The target is the lamin tail domain (LTD) of human Lamin-B1, a protein of the meshwork that lines the inside of the nuclear envelope. The site is a patch of strands and neighboring loops, offering a mix of hydrophobic side chains, exposed backbone and positive charges.

The target sequence: VSISHSASATGNVCIEEIDVDGKFIRLKNTSEQDQPMGGWEMIRKIGDTSVSYKYTSRYVLKAGQTVTIWAANAGVTASPPTDLIWKNQNSWGTGEDVKVILKNSQGEEVAQRSTVF

The starting design, a helical minibinder of 67 residues: GGGGDEEDEDDPAFREQAEAYSDQLAKMSNAELRARWQRYRGNDDPLAVMYRRQIEKVLERRRRAAQ

Predicted complex (target, then binder):
Amino acid sequence: VSISHSASATGNVCIEEIDVDGKFIRLKNTSEQDQPMGGWEMIRKIGDTSVSYKYTSRYVLKAGQTVTIWAANAGVTASPPTDLIWKNQNSWGTGEDVKVILKNSQGEEVAQRSTVF
Amino acid sequence: GGGGDEEDEDDPAFREQAEAYSDQLAKMSNAELRARWQRYRGNDDPLAVMYRRQIEKVLERRRRAAQ
Repeated sequence: VSISHSASATGNVCIEEIDVDGKFIRLKNTSEQDQPMGGWEMIRKIGDTSVSYKYTSRYVLKAGQTVTIWAANAGVTASPPTDLIWKNQNSWGTGEDVKVILKNSQGEEVAQRSTVF
Repeated sequence: GGGGDEEDEDDPAFREQAEAYSDQLAKMSNAELRARWQRYRGNDDPLAVMYRRQIEKVLERRRRAAQ
């Protein structure tokens, strides 16, 4: 099974990794500026099904840092603010084409990442 | 900052994180809880503050149950 990636970002935050085993999605602030992310939404799409994760109203991803959003059953203990839990999802997806979209508080897509197979 | 605690309690995303933390912390030993509490001392991030408060709640609940 070949795995290929497509990724783009227009602002300070990119989708750095979608775990092949469906355990997490990781974002990175690639800039020198802190990024407030209150009201931002991360949407995972597999086929016709989509689910979302909303960042807390005062969340800030600091310059150069990452945040990892773990699936609820990944077996990872939360360590806020860098390792957060998506309580309602047991997996981010495995063995299927997965697309993740990051939208800012105004609903504009600012980053995406796709994994095929 | 200050003054944000009540606004955070109205935020569904904040409550979801709090529930996830509470479930995990309830399974930890007192020693691990105290170590984690110390790790988060002085951390002003709103999620870190809530995490530390959740640790305090678990320890207090256990102390009362032991009386």

On the target, the strands contribute Tyr53 to Tyr55 and Asp83 to Ile85. The loops include Thr56 to Tyr59, with the charged Arg58, and the uncharged run from Val76 to Pro81, while Lys87 adds another charge. All structures and outcomes here come from a structural model, so they are plausible predictions that no experiment has checked. Each variant is built on the best design so far, called the reference, and compared with it.

The first variant, Asp11Thr + Phe14His, ranks far lower than the starting design. In that design, Asp11 sits in a binder loop and hydrogen-bonds to the backbone of target Ser57, while Phe14 in helix 2 rests against target Thr56. With both replaced, the model cannot place the binder with any confidence. A weakened hold on this target loop is a reasonable guess, though the result does not separate the two mutations.

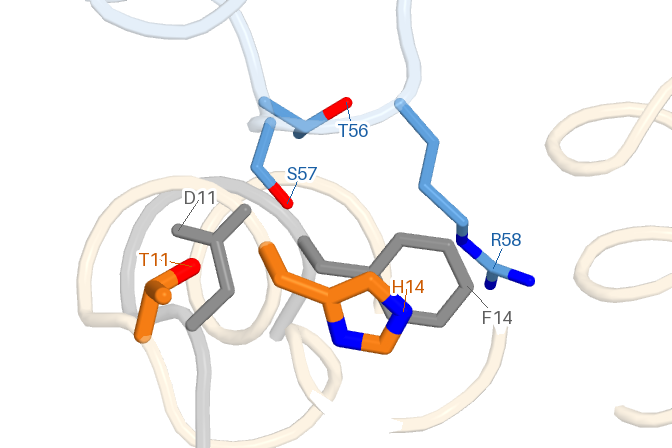
Phe14His and Asp11Thr near target Thr56, Ser57 and Arg58, with old side chains in gray, new ones in orange and target residues in blue. The close-ups each come from a single predicted structure, whose polar contacts are dashed; the description keeps to bonds found in a majority of the models.

With Asn30Thr, computed binding goes up. Position 30 lies in binder helix 3, and neither side chain keeps a lasting contact with the target. The nearby binder residue Met28, however, now lies against target Thr77. The branched threonine may adjust the start of the helix so that Met28 can reach, which would make the benefit indirect. This variant becomes the reference.

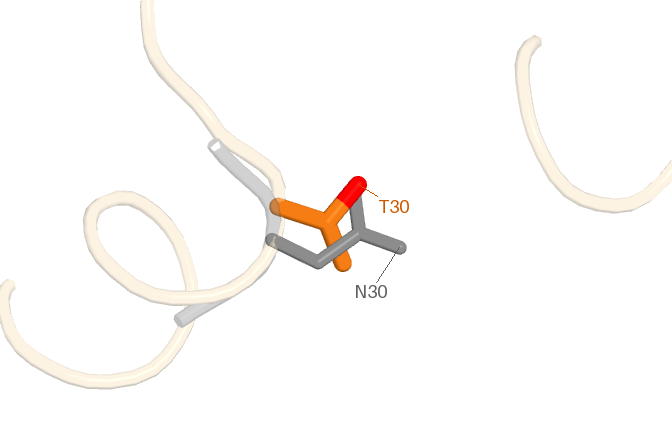
Asn30Thr, with no target residue near enough to be drawn.

Asp5Glu + Gln24Met + Ala26Lys + Asp45Glu leaves predicted binding about where it was. In helix 2, Gln24 hydrogen-bonds to the backbone of target Val76 and Ala78, and methionine trades those bonds for nonpolar contact with Thr77 and Ala78. Binder position 5 loses its salt bridge to target Arg58, while position 45 leaves target Pro81 to pair with Lys62. The new Lys26 stays clear of the interface. Gains and losses may simply cancel, and the reference stands.

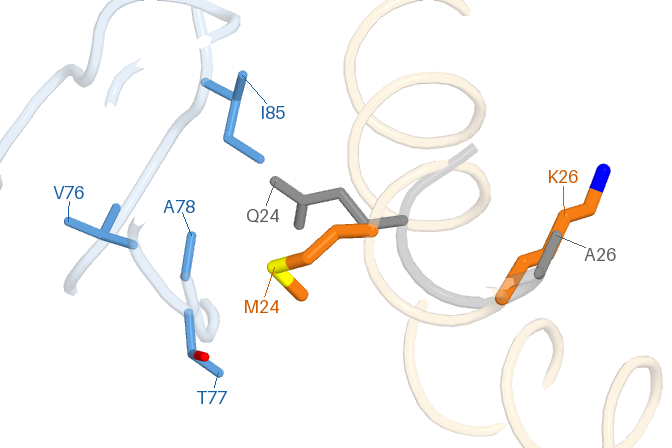
Gln24Met and Ala26Lys, shown with target Val76, Thr77, Ala78 and Ile85.

Gly4Glu + Gln24Met ranks level with the reference and is not kept. Position 4, in helix 1, has no stable partner before or after, and Met24 again lies against target Thr77 and Ala78. Elsewhere, binder Gln17 gains contact with target Leu84 and Ile85, but Met28 slips off Thr77. Hydrophobic contact at position 24 seems to be worth about as much as the hydrogen bonds it replaces.

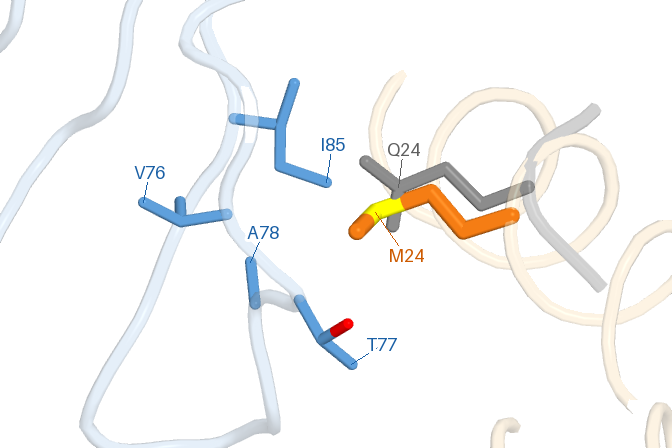
Gln24Met beside target Val76, Thr77, Ala78 and Ile85.

Gln17Glu + Gln24Met is a poorer predicted binder. Gln17, in helix 2, hydrogen-bonds to target Tyr53 and the backbone of Ile85. Glutamate keeps those bonds and also presses against Thr56, Leu84 and Ile85, while binder residues 45 to 47 lose contacts with target Pro81, Arg58 and Leu84. Since Met24 is tolerated in the preceding variants, suspicion falls on Glu17. A charge tucked against hydrophobic side chains must shed water, which may cost more than the added contact returns.

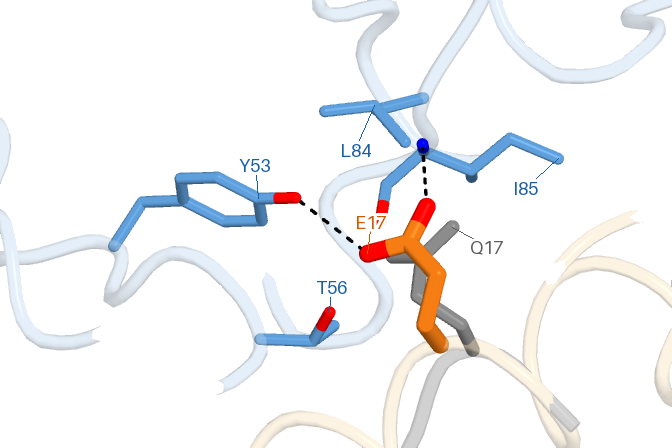
Gln17Glu among target Tyr53, Thr56, Leu84 and Ile85.

Glu16Asp + Gln24Met is expected neither to help nor to hurt. The shorter acid at position 16, in helix 2, adds a salt bridge to target Lys87, and Met24 touches target Thr77, Ala78 and Ile85. But binder Glu19 loses its contact with Lys87, so the lysine may just be changing partners. The reference still carries only Asn30Thr.

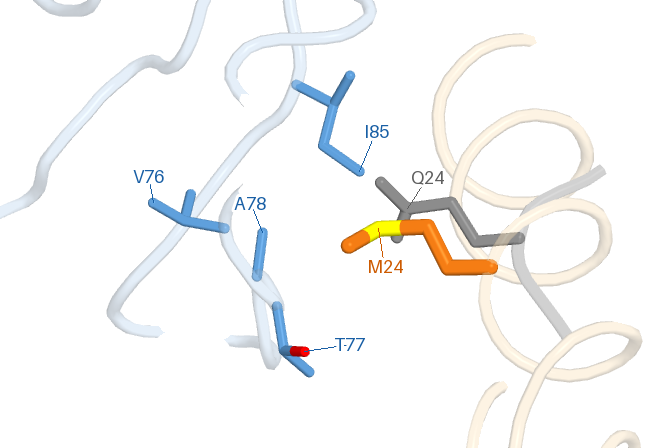
Gln24Met with target Val76, Thr77, Ala78 and Ile85 around it.

Arg41Lys is predicted to destabilize the complex. The mutation preserves the charge of a binder loop residue, and neither version engages the target steadily. Other contacts shift: binder Gln17 loses its hydrogen bond to target Tyr53, and Ala13 and Glu19 part from target Lys54 and Lys87, although new hydrogen bonds reach target Ser79 and Asn88. These losses may matter, but the contacts do not reveal why the swap would cause them.

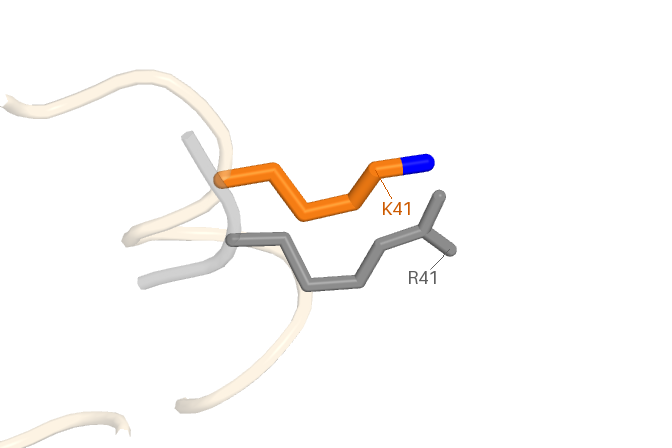
Arg41Lys, with no target residue within drawing distance.

Computed binding drops sharply with Ala20Glu + Tyr21Met + Gln24Asn + Asp45Ile. In the reference, the first three positions form a face of helix 2: Ala20 meets target Ile85 and Lys87, Tyr21 covers Ala78 and Pro80, and Gln24 reaches the loop backbone. Asp45 lies against target Pro81. The variant has no reliable bound arrangement to inspect. Putting a larger, charged residue against Ile85 or removing the aromatic ring could each be damaging, but no single mutation can be blamed.

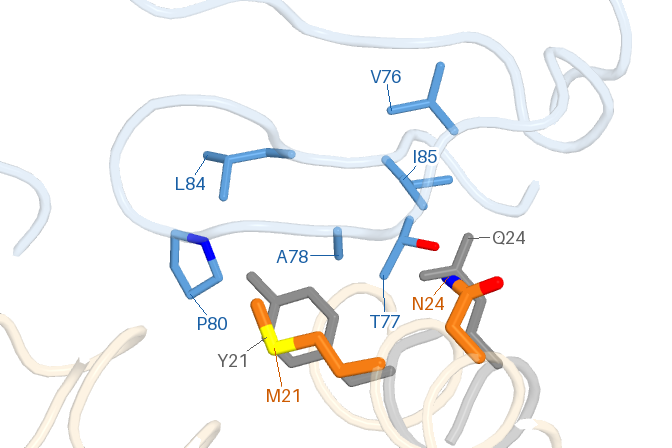
Gln24Asn and Tyr21Met with target Val76, Thr77, Ala78, Pro80, Leu84 and Ile85.

Gly4Asp + Glu6Asp + Thr30Asn + Asp45Glu ranks lower. Positions 4, 6 and 30 make no lasting target contact in either form, and Glu45 again exchanges target Pro81 for a salt bridge with Lys62. Restoring Asn30 undoes the earlier improvement, and binder Met28 and Gln24 both lose touch with target Thr77. That fits a supporting role for Thr30, though the other mutations may contribute.

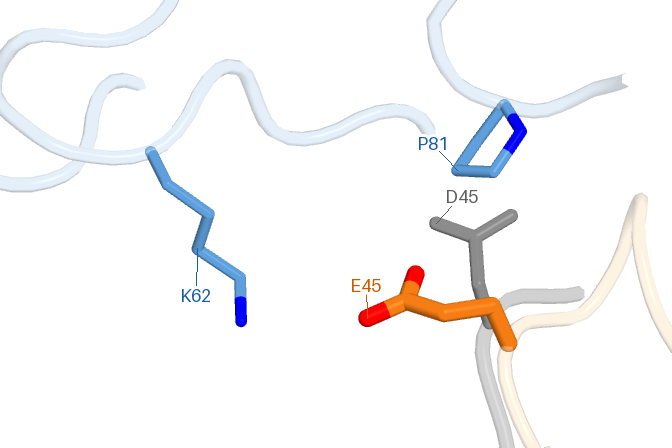
Asp45Glu with target Lys62 and Pro81.

Arg36His + Ala48Val is expected to help slightly. Ala48, in helix 4, only grazes target Pro80, whereas valine reaches both Pro80 and Pro81. Proline rings offer a nonpolar surface that suits a compact hydrophobic side chain. In helix 3, Arg36 leans on target Thr77, and histidine merely brushes Thr77 and Ser79. Binder Tyr21 also gains contact with target Ser79 and Ile85 and bonds to the Asp83 backbone, while backbone bonds to target Val76 and Pro80 disappear. Valine looks the likelier source of the gain, but it is not tested alone. Both mutations join the reference.

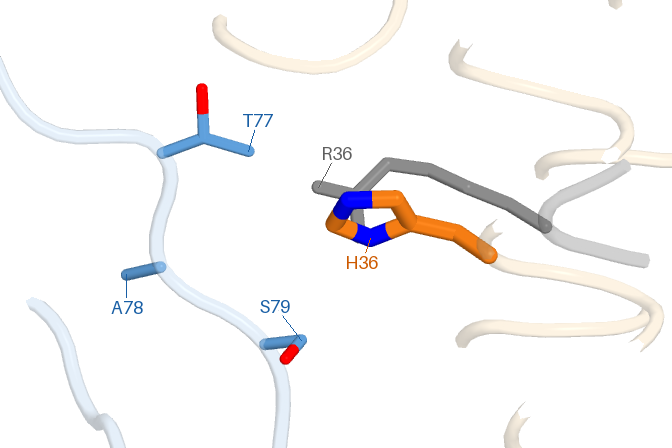
Arg36His beside target Thr77, Ala78 and Ser79.

Gly4Glu + Asp5Glu + Glu16Gln + Gln24Met is a slightly better predicted binder. This time Glu4 lies along target Arg58 and forms a salt bridge with it. Glu5 has no steady partner, Gln16 gives up a faint contact with target Lys87, and Met24 keeps contact with target Thr77 and Ala78 without the backbone bond. The new charge pair may explain the gain, though Glu4 did not form it in an earlier variant, so it appears to depend on context. All four mutations are carried forward.

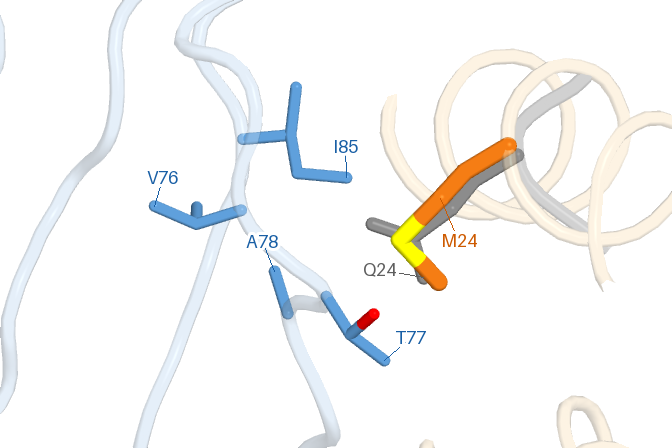
Gln24Met next to target Val76, Thr77, Ala78 and Ile85.

His36Arg + Asp45Thr makes no appreciable difference to computed binding. In the current reference, His36 hydrogen-bonds to target Ser79, and arginine does the same while also touching Thr77. Thr45 drops a marginal contact with target Pro81, and helix 1 rearranges around target Arg58. Either polar side chain seems able to serve at position 36, and the reference is unchanged.

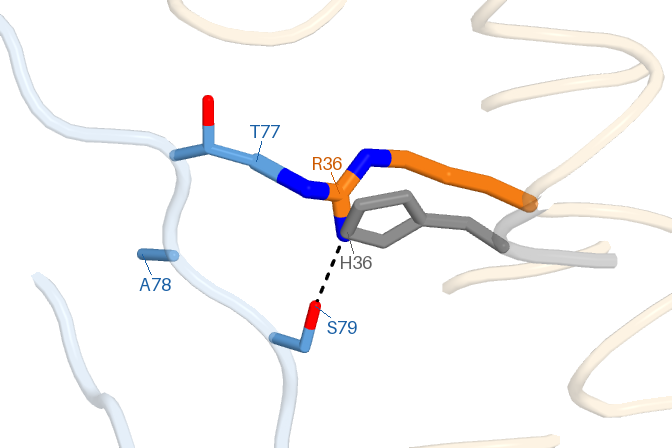
His36Arg with target Thr77, Ala78 and Ser79.

His36Arg + Arg62Asn ranks about the same as the reference. Arg36 again meets target Thr77 and Ser79, and binder position 62, in helix 4, is out of contact either way. Extra hydrogen bonds appear, including those from binder Tyr40 to target Ser79 and from Tyr51 to the Ala78 backbone. They bring no clear benefit, perhaps because such bonds largely replace ones made with water. Neither mutation is kept.

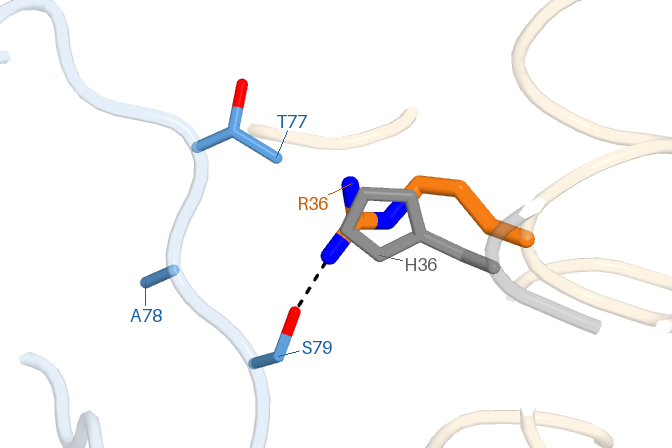
His36Arg near target Thr77, Ala78 and Ser79.

Predicted binding holds steady with Glu4Gln + Phe14His + Gln17Leu + His36Asn, so the reference stays. The salt bridge from position 4 to target Arg58 goes, as does the bond from position 36 to Ser79, and His14 only skims Thr56. In return, Leu17 replaces hydrogen bonds with hydrophobic contact on target Leu84 and Ile85, and binder Gln16 reaches target Trp86 and Lys87. This fits the idea that position 17 prefers an uncharged residue. The tolerance of His14 also points to Asp11Thr as the larger problem in the first variant, though the backgrounds differ.

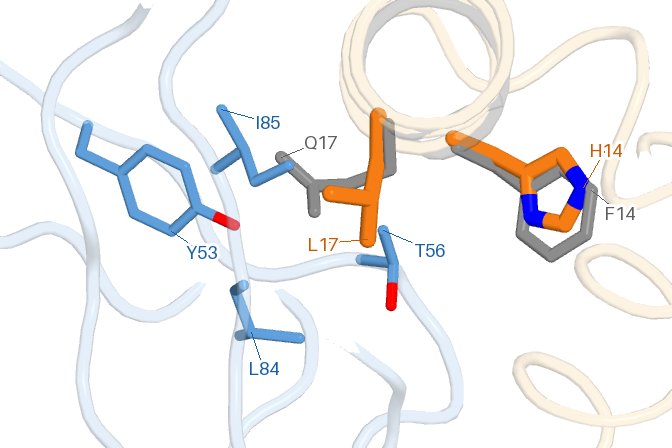
Gln17Leu and Phe14His with target Tyr53, Thr56, Leu84 and Ile85.

Met24Gln + Val48Tyr is predicted to destabilize the complex severely. In the reference, Met24 rests on target Thr77 and Ala78, and Val48 on Pro80. After the change, the model finds no convincing way to seat the binder. Glutamine served at position 24 in earlier references, so tyrosine is the likelier cause: its ring is probably too large for a space that accepts alanine or valine.

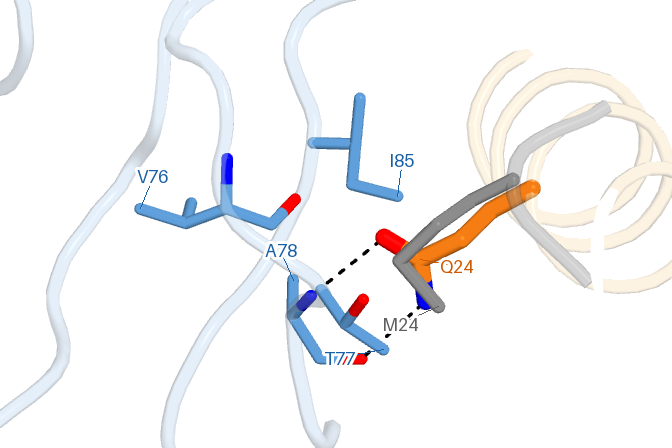
Met24Gln beside target Val76, Thr77, Ala78 and Ile85.

The best design overall is Gly4Glu + Asp5Glu + Glu16Gln + Gln24Met + Asn30Thr + Arg36His + Ala48Val. It ranks far higher than the start, and its interface is predicted with confidence.

Its sequence: GGGEEEEDEDDPAFRQQAEAYSDMLAKMSTAELRAHWQRYRGNDDPLVVMYRRQIEKVLERRRRAAQ

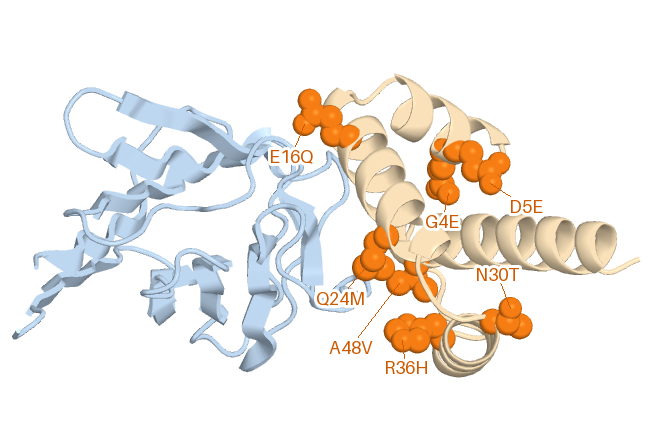
The whole final complex, with the target in pale blue, the binder in pale orange and side chains that differ from the start as orange spheres.

The predictions favor a binder that covers the target's Thr77 to Pro80 loop and Ile85 with closely fitting, largely nonpolar side chains. That means a small Ala20, aromatic Tyr21, Tyr40 and Tyr51, and aliphatic Met28, Leu47 and Val48, with Thr30 apparently helping indirectly. Position 24 accepts methionine or glutamine, and position 36 histidine or arginine. Against the strands, position 17 seems best uncharged, with glutamine bonding to target Tyr53 and the Ile85 backbone.

Around that core, the favored design sets Glu4 and Asp8 against target Arg58, and Glu19 and Asp23 against Lys87, while Asp11 bonds to target Ser57 and Ala13 and Phe14 cover Thr56. The predictions argue against lysine at position 41. With less certainty, since these changes came in combinations, they also argue against replacing Asp11, putting an acid at position 17, remodeling positions 20, 21 and 24 together, or placing a bulky ring at position 48.